# Nanobody replacements at the surface of a WecB/TagA/CpsF family glycosyltransferase

The target is a WecB/TagA/CpsF family glycosyltransferase.

Target sequence: MNSTPNRRRIEFLGCPLDLLSPQDIIEQAKLALVGGKRLRLEGLNVAKLVDARAAPCLMQALHQAEHIHIDGAGISLGLKVLGVEAPPRCAGIDLMGLLCEMAAATGASVYLLGARQEVVELTAERLLTRYPGLRIAGLRNGYFSSSEEADVIREVRDSQADMLFIGMSSPRKELLLQTHWSDLGVKVGMGVGGSFDVLSGQLPRAPRWVQRIAMEWLFRLLLEPRRLLWRYVYSNSIYLLLLAATRMGLTRRSKVRVQS

Starting nanobody, numbered sequentially along the chain: EVQLVESGGRLVRTGGSLRLSCAASGFTVSDYYMGWFRQAPGKEREVVAAIFPSSDVATHASFVKGRFTISRDNAKNTVYLQMNSLKPEDTAVYYCAASGRSGSISFRKYDYWGQGTQVTVSS

Predicted complex (target, then binder):
């Protein structure tokens, strides 16, 4: 439970968003590990914002998450356009790294769920090499049927892991976490999408200078199939229209709202 | 068919060192997730260390704090736990365990277990 000021969570273009720095998120995770409120962590980017506005189940999952951090550069830009002061964004893979570093320091254990078998095993090995002292409670590939899902959740619970990372695509990761939150037993749960593929070395990550000039989207576009190009254009076009409409039509009333 | 036989447990003084051995038969240790567990009287069995198949990558429990090292000798089909700077709190029955590669790996639940070897650390 926190008693933060009423500017902690805002409504941004119809989606919940928390104005928390990565360090604030790490401190809340530490509290969860010692008996505090359990945390579902989600990242907001342009694509997810647009998808959630069209998918009630995904929007519900976002509303129920305890922390929604600024994941995409487009979200940071939109906040600036609307005059909202916000902490630095933190990509999900970077937040996952900070959480693993904290887990190694505190003795918390991690469960890795998702991706192909060889990818999740390599991710585990690379995390153990990168973060000496990190404990891994278990791992599971992401290839299971809906009839197997209950067994997978029970395996996560039985592992007694403190933290869960879910390397699956949206909305599967958000829905899995939301649906099974009471049964998972973990203190911190986070969907990380394709982070396992990057962490395992199967996919390159954009160079840091590309990340600094907010061109990571273009780097990803060059690596992805042509069909995904049109989806990316679609999401950004809708987002820009929403920003423009909000700035011109509803700016004073609905730009920032505290949610309880 | 699958057997795990621990050895090397004994009484040692605080600050002492001890190496536990786990001789495996019926399978190749490099193909399996191998681990060491311990159970003190009145406590739940807890993981001490685990080692990944085909590599020297390992995970250790937080209470180890660099004092214990899991290792594998593929030529002898044996897994070791080198225990240094022993404390009275380390007194427990130590178990060797093995699990094959499957879609799900839990480092708290393994398929095959040894009988255990007693380690006692005197003050």
């Amino acid at each position: 439970m926190n008693s933060t000021p009423n500017r902690r969570r805002i409504e941004f273009l119809g989606c919940p968003l928390d104005l928390l720095s990565p360090q604030d998120i790490i401190e809340q995770a530490k509290l969860a590990l010692v008996g505090g409120k359990r945390l579902r962590l989600e990242g907001l980017n342009v694509a997810k914002l647009v998808d959630a506005r069209a998918a009630p189940c995904l929007m519900q999952a976002l509303h129920q998450a305890e922390h929604i951090h600024i994941d995409g550069a487009g979200i940071s830009l939109g906040l600036k356009v609307l005059g909202v002061e916000a902490p630095p964004r933190c990509a999900g893979i970077d937040l996952m790294g900070l959480l693993c570093e904290m887990a190694a320091a505190t003795g918390a254990s991690v469960y890795l769920l998702g991706a192909r078998q060889e990818v999740v095993e390599l991710t585990a090995e690379r995390l153990l090499t990168r973060y000496p002292g990190l404990r891994i409670a278990g791992l599971r590939n992401g290839y299971f049927s809906s009839s197997e899902e209950a067994d997978v959740i029970r395996e996560v619970r039985d592992s007694q892991a403190d933290m869960l990372f879910i390397g699956m695509s949206s909305p599967r990761k958000e829905l899995l976490l939301q649906t099974h939150w009471s049964d998972l037993g973990v203190k911190v749960g986070m969907g990380v999408g394709g982070s396992f593929d990057v962490l395992s070395g199967q996919l390159p990550r954009a160079p840091r200078w590309v990340q600094r000039i907010a061109m990571e989207w273009l780097f990803r576009l060059l690596l992805e199939p042509r069909r995904l190009l049109w989806r990316y254009v679609y999401s950004n076009s809708i987002y820009l229209l929403l920003l423009a409409a909000t700035r011109m039509g509803l700016t004073r009333r609905s730009k920032v709202r505290v949610q309880s | 068919e699958v057997q795990l036989v621990e050895s090397g447990g004994r009484l040692v003084r605080t600050g002492g060192s001890l190496r536990l051995s786990c001789a495996a038969s019926g399978f190749t240790v490099s193909d399996y997730y191998m681990g060491w567990f311990r159970q003190a009287p009145g406590k739940e069995r807890e993981v001490v260390a685990a080692i990944f198949p085909s590599s020297d990558v390992a995970t250790h429990a937080s209470f180890v704090k660099g004092r214990f090292t899991i290792s594998r000798d593929n030529a002898k089909n044996t897994v070791y736990l080198q225990m240094n700077s022993l404390k009275p709190e380390d007194t427990a029955v130590y178990y060797c365990a093995a699990s094959g590669r499957s879609g799900s790996i839990s480092f708290r639940k393994y398929d095959y277990w040894g009988q255990g070897t007693q380690v006692t650390v005197s003050s």

All structures and changes in binding described here are computed, and none has been measured.

## The centre of CDR3

As a result of I105M in the binder's CDR3, predicted affinity is neither gained nor lost. Both isoleucine and methionine rest against target L139 and share a backbone hydrogen bond with it, and binder F107 adds a contact with target G138 in the mutant. Either hydrophobic side chain appears to serve in this setting. The starting design remains the incumbent, the best design so far and the parent of the next mutant.

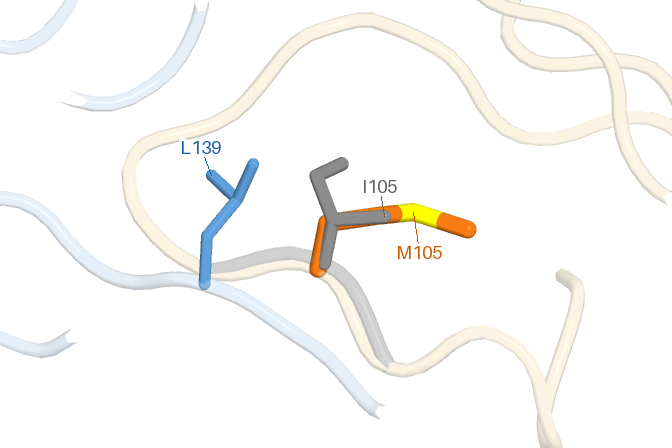
I105M beside target L139, with the old side chain in gray, the new one in orange and the target residue in blue. Dashes in these pictures mark polar contacts in a single prediction; only those that persist from model to model count as bonds in the text.

Combining I105M, S106N and F107E seems to diminish predicted affinity greatly. In the incumbent, S106 grazes target A137, G138 and S159, while F107 lies against target I136 and A137 and bonds to the backbone of A137. The mutant cannot be placed reliably, so its contacts are unknown. A carboxylate may be a poor substitute for an aromatic ring on this nonpolar patch, but F107E is not tested alone.

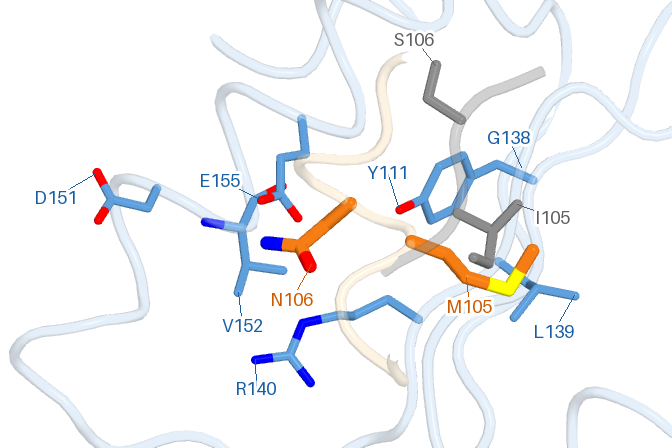
I105M and S106N, laid onto the earlier pose, near target G138, L139, R140 and E155.

From what the model says, G103Q likely enhances binding. Glycine offers only a backbone hydrogen bond to target N141. Glutamine keeps that bond and adds a side chain that lies along target R140 and hydrogen-bonds to it. A neutral amide can accept a hydrogen bond from arginine while its methylenes cover part of the long side chain, which plausibly explains the gain. This mutant becomes the incumbent.

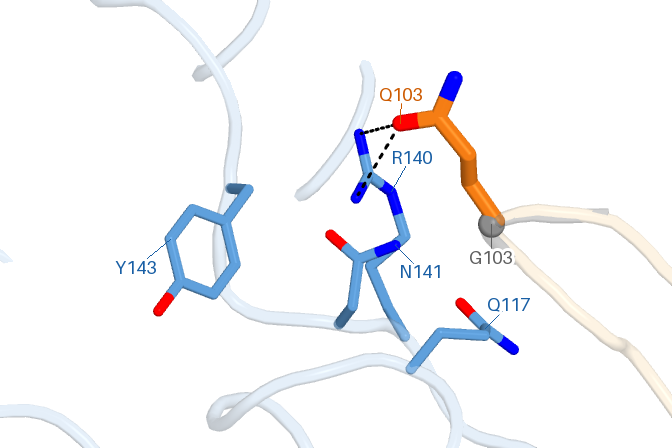
G103Q with target Q117, R140, N141 and Y143.

## CDR3 and the neighbouring loops

Y33W, Q103G and S106N together are a probable impairment, and a large one in the prediction. In the incumbent, CDR1 residue Y33 hydrogen-bonds to target E121, Q103 engages target R140, and S106 only brushes target A137 and G138. The mutant has no dependable pose. Returning to glycine removes the side chain that meets R140, and tryptophan lacks the tyrosine hydroxyl, but the loss cannot be divided among the replacements.

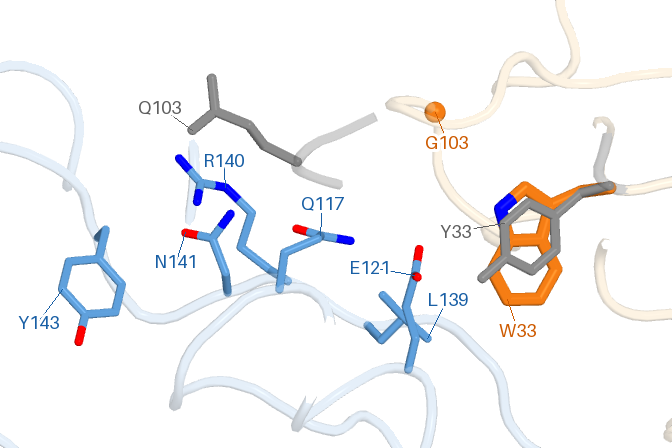
Q103G and Y33W, laid onto the earlier pose, near target Q117, E121, R140 and N141.

As a result of A58M, R101Y and K109E, much of the predicted affinity is lost. Beforehand, binder R101 forms a salt bridge with target E121, while A58 in CDR2 and K109 in CDR3 make glancing contact with target L128 and D158, respectively. The model finds no convincing placement for the mutant. Making CDR3 more negative beside acidic target residues may be unfavourable, although no single replacement is isolated.

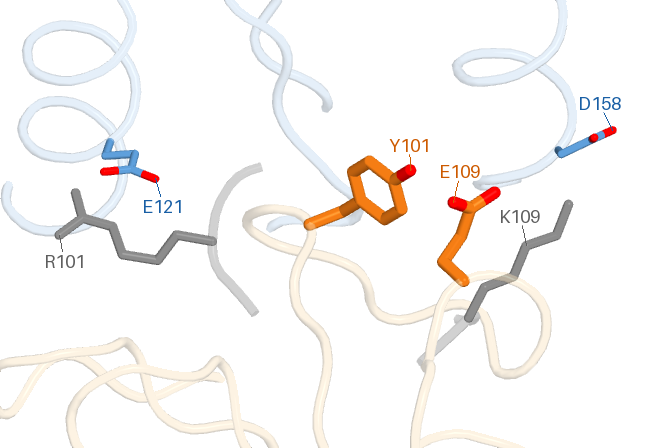
R101Y and K109E, laid onto the earlier pose, with target E121 and D158.

S102P seems to diminish affinity in the model. The backbone of binder S102 hydrogen-bonds to target Q117, whereas proline here scarcely reaches that residue. Proline restricts the backbone and, with the rest of the incumbent unchanged, may hold the loop in a shape less suited to the bond.

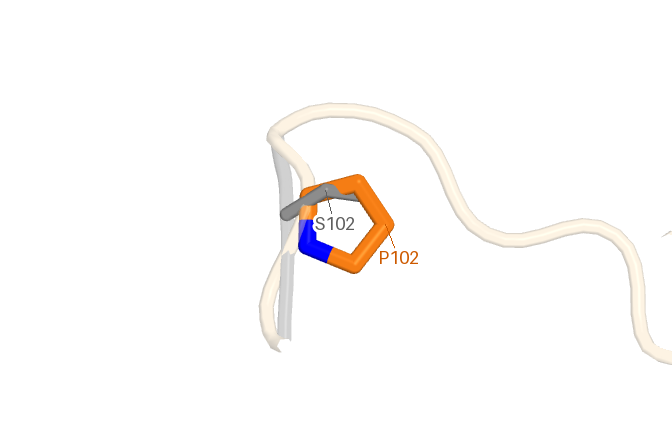
S102P, with no target residue close enough to be drawn.

According to the model, S106N alone likely diminishes binding by a wide margin. Serine has only marginal contact with target A137 and G138, yet the asparagine mutant cannot be positioned with confidence. Such light contacts do not explain so large an effect. The result does suggest that S106N could have contributed to the losses in the earlier mutants that contain it.

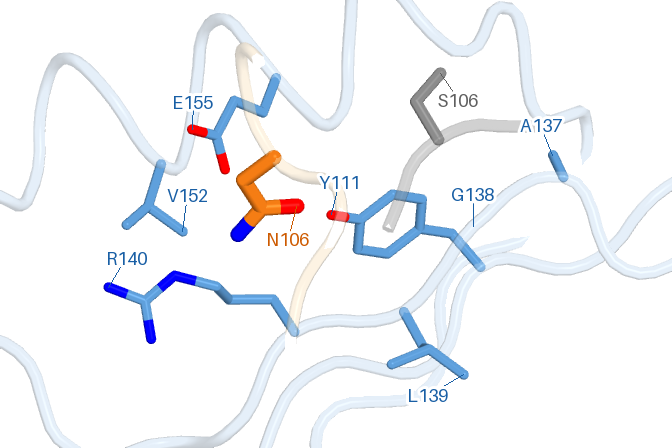
S106N, laid onto the earlier pose, near target Y111, A137, G138 and E155.

The computed verdict on A58L, S104T and I105P is a probable impairment. In the incumbent, S104 hydrogen-bonds to target E155 and I105 pairs with target L139. The mutant adopts a different pose, in which neither T104 nor P105 holds a stable contact and L58 makes a backbone hydrogen bond to target K30. Proline has no amide hydrogen and may disrupt pairing with the target strand, but its effect is not separated from the others. The G103Q design remains the incumbent.

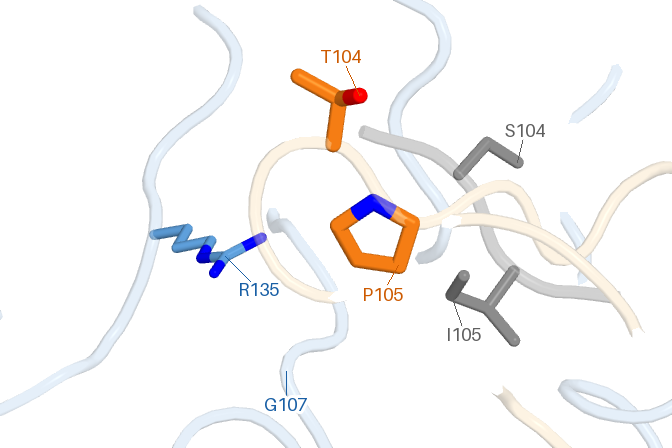
S104T and I105P, with the old binder laid onto the new pose, near target G107 and R135.

## The CDR2 and CDR3 contact patches

With F52L in CDR2, a large amount of predicted affinity is lost. Phenylalanine covers A124, E125 and L128 on a target helix, whereas leucine sits against target E121 in a shifted pose. Binder S55 loses its hydrogen bond to target E125, and R101 loses its salt bridge. Binder T59 moves from target L128 to I136 and G138, and Y33 gains packing against target E121. The broad aromatic ring probably holds CDR2 in register on the helix in a way that the smaller leucine cannot.

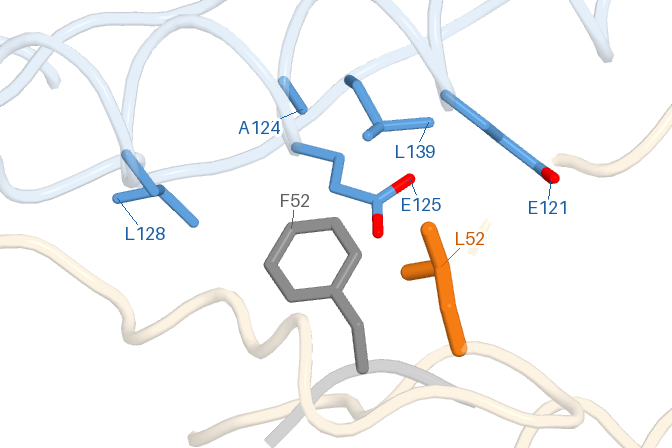
F52L with target E121, A124, E125, L128 and L139.

The combination of S104W, S106L and R108S seems to diminish modelled affinity sharply. In the incumbent, S104 bonds to target E155, and R108 lies over target S159 and Q160, with hydrogen bonds to Q160 and the backbone of D158. No trustworthy pose emerges for the mutant. Bulky groups in place of the serines could crowd the interface, and serine at 108 lacks the reach of arginine, but these explanations cannot be told apart.

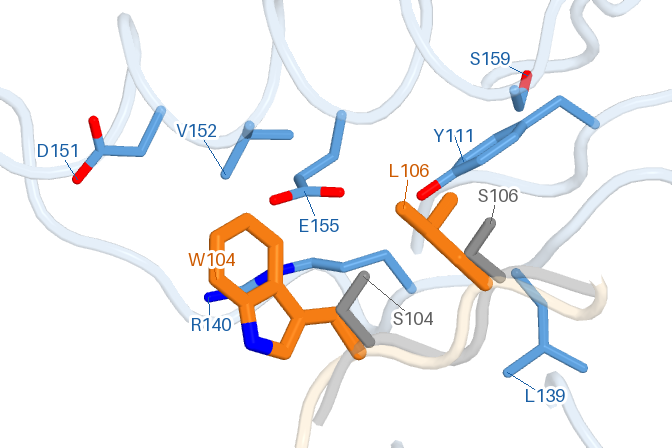
S104W and S106L near target Y111, R140, E155 and S159.

From what the model says, T59V, S104N and R108H together likely diminish binding severely. Binder T59 rests on target L128 and hydrogen-bonds to the backbone of target L134. Valine has a similar shape but no hydroxyl, while the other replacements alter the polar groups facing target E155 and Q160. Lost hydrogen bonds are a reasonable guess, although the mutant's placement is too uncertain to check it.

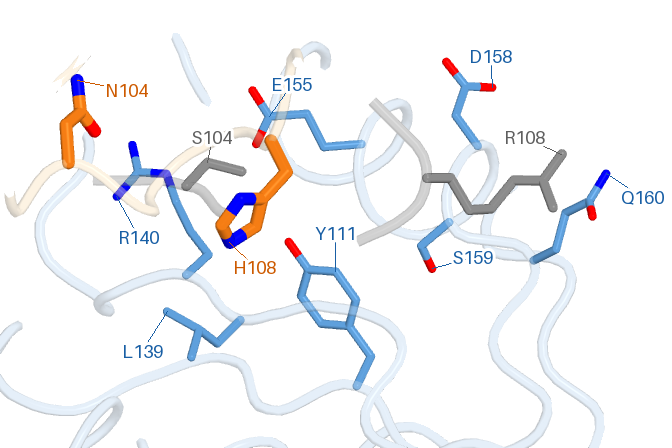
R108H and S104N, laid onto the earlier pose, near target E155, D158, S159 and Q160.

I105M, now made on the incumbent carrying Q103, is a probable impairment in the prediction. Methionine again preserves both the packing and the backbone bond with target L139, so the contacts do not account for the decline. The same replacement is neutral in the starting design, which suggests that its effect depends on the surrounding loop.

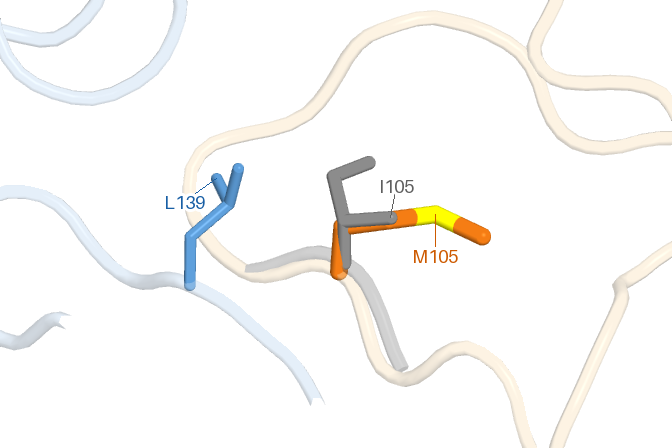
I105M beside target L139.

As a result of S55H in CDR2, affinity is predicted to fall. Serine hydrogen-bonds to target E125, and histidine keeps that bond while also leaning against the glutamate. The contacts offer no clear reason for the loss, though the larger ring may carry a cost in fit or desolvation.

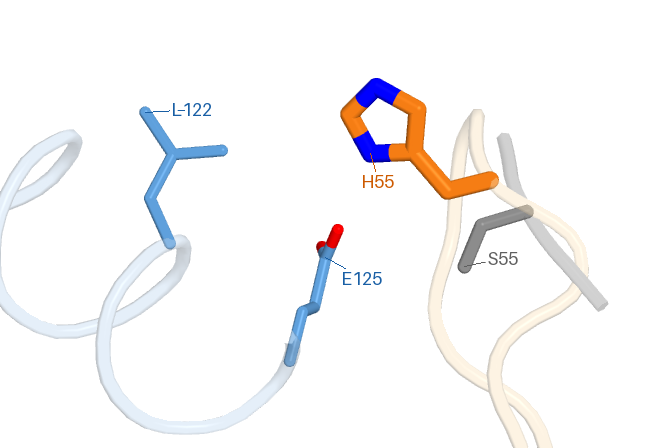
S55H with target L122 and E125.

V57E seems to diminish computed affinity. Valine at this CDR2 position sits against target E125 and L128. Glutamate instead forms a salt bridge with target K30, with the binder in a different pose. A negative charge probably suits neither the acidic E125 nor the nonpolar L128, and the new ion pair does not appear to compensate. The G103Q design is still the incumbent.

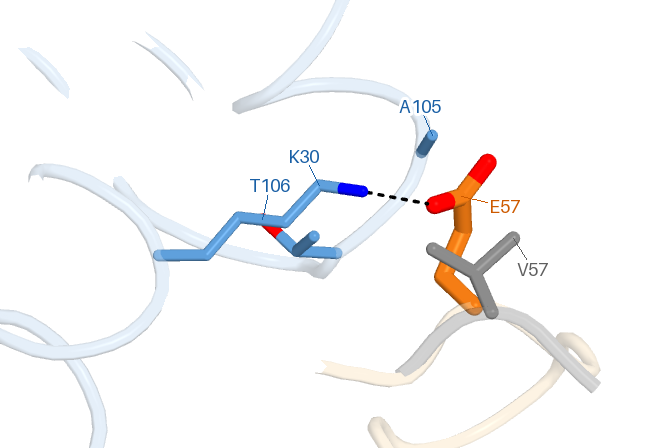
V57E, with the old binder laid onto the new pose, near target K30, A105 and T106.

According to the model, V57A, S102P and S106N together likely enhance binding. Alanine at 57 keeps the contact with target E125 but gives up L128. Binder P102 retains the backbone hydrogen bond to target Q117, and N106 settles against target S159. Elsewhere, binder F52 gains contact with target L139, and R101 loses its salt bridge to target E121.

Both S102P and S106N are unfavourable alone, so the effects are not additive. The smaller residue at 57 may let the binder seat itself in a way that accommodates the altered CDR3, but V57A is not tested alone and the gain belongs to the combination. This mutant becomes the incumbent.

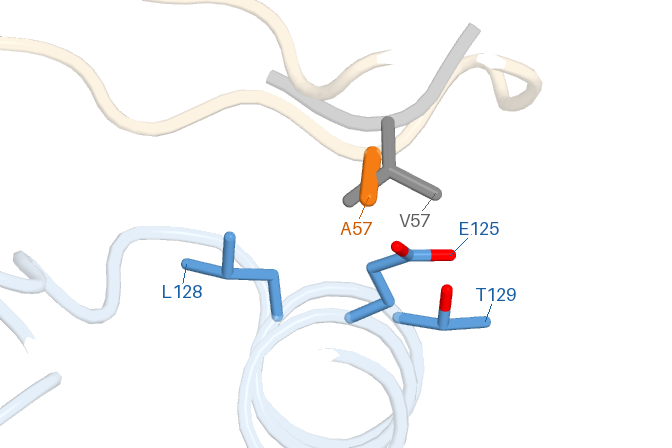
V57A with target E125, L128 and T129.

## The whole interface

The best design carries V57A, S102P, G103Q and S106N. It is predicted to bind far better than the starting nanobody, and its interface is modelled with moderate confidence.

Final sequence: EVQLVESGGRLVRTGGSLRLSCAASGFTVSDYYMGWFRQAPGKEREVVAAIFPSSDAATHASFVKGRFTISRDNAKNTVYLQMNSLKPEDTAVYYCAASGRPQSINFRKYDYWGQGTQVTVSS

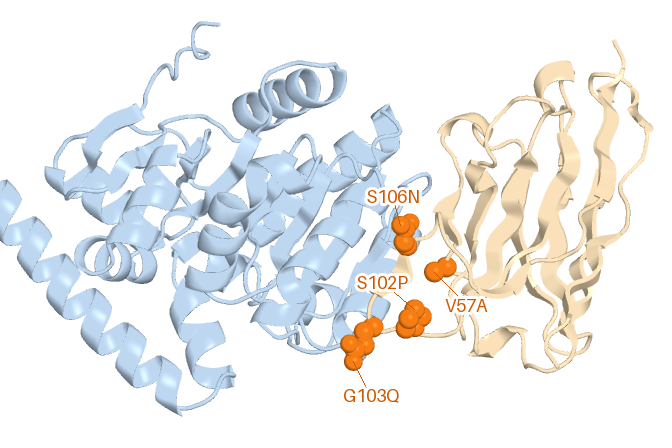
The whole final complex, with the target in pale blue, the binder in pale orange and the side chains that differ from the start as orange spheres.

The predictions favour a CDR3 whose backbone at 103, 105 and 107 pairs with target N141, L139 and A137. Glutamine at binder position 103, reaching target R140, is the only replacement that helps on its own. Isoleucine is the safer choice at 105. The best design also keeps a small hydroxyl at 104, phenylalanine at 107 over target I136 to G138, arginine at 108 beside target Q160, and lysine at 109, now paired with target E155. Those positions, like binder Y33 at target E121, are varied only in combinations, so their preferences are less certain.

On the target helix spanning E121 to L128, the predictions favour an aromatic ring at binder position 52, serine at 55 and a small nonpolar residue at 57, with threonine retained at 59. They argue against leucine at 52, histidine at 55 and a negative charge at 57, and more tentatively against proline at 105 or acidic residues at 107 and 109. Proline at 102 and asparagine at 106 are disfavoured singly, and are favoured here only together and alongside alanine at 57.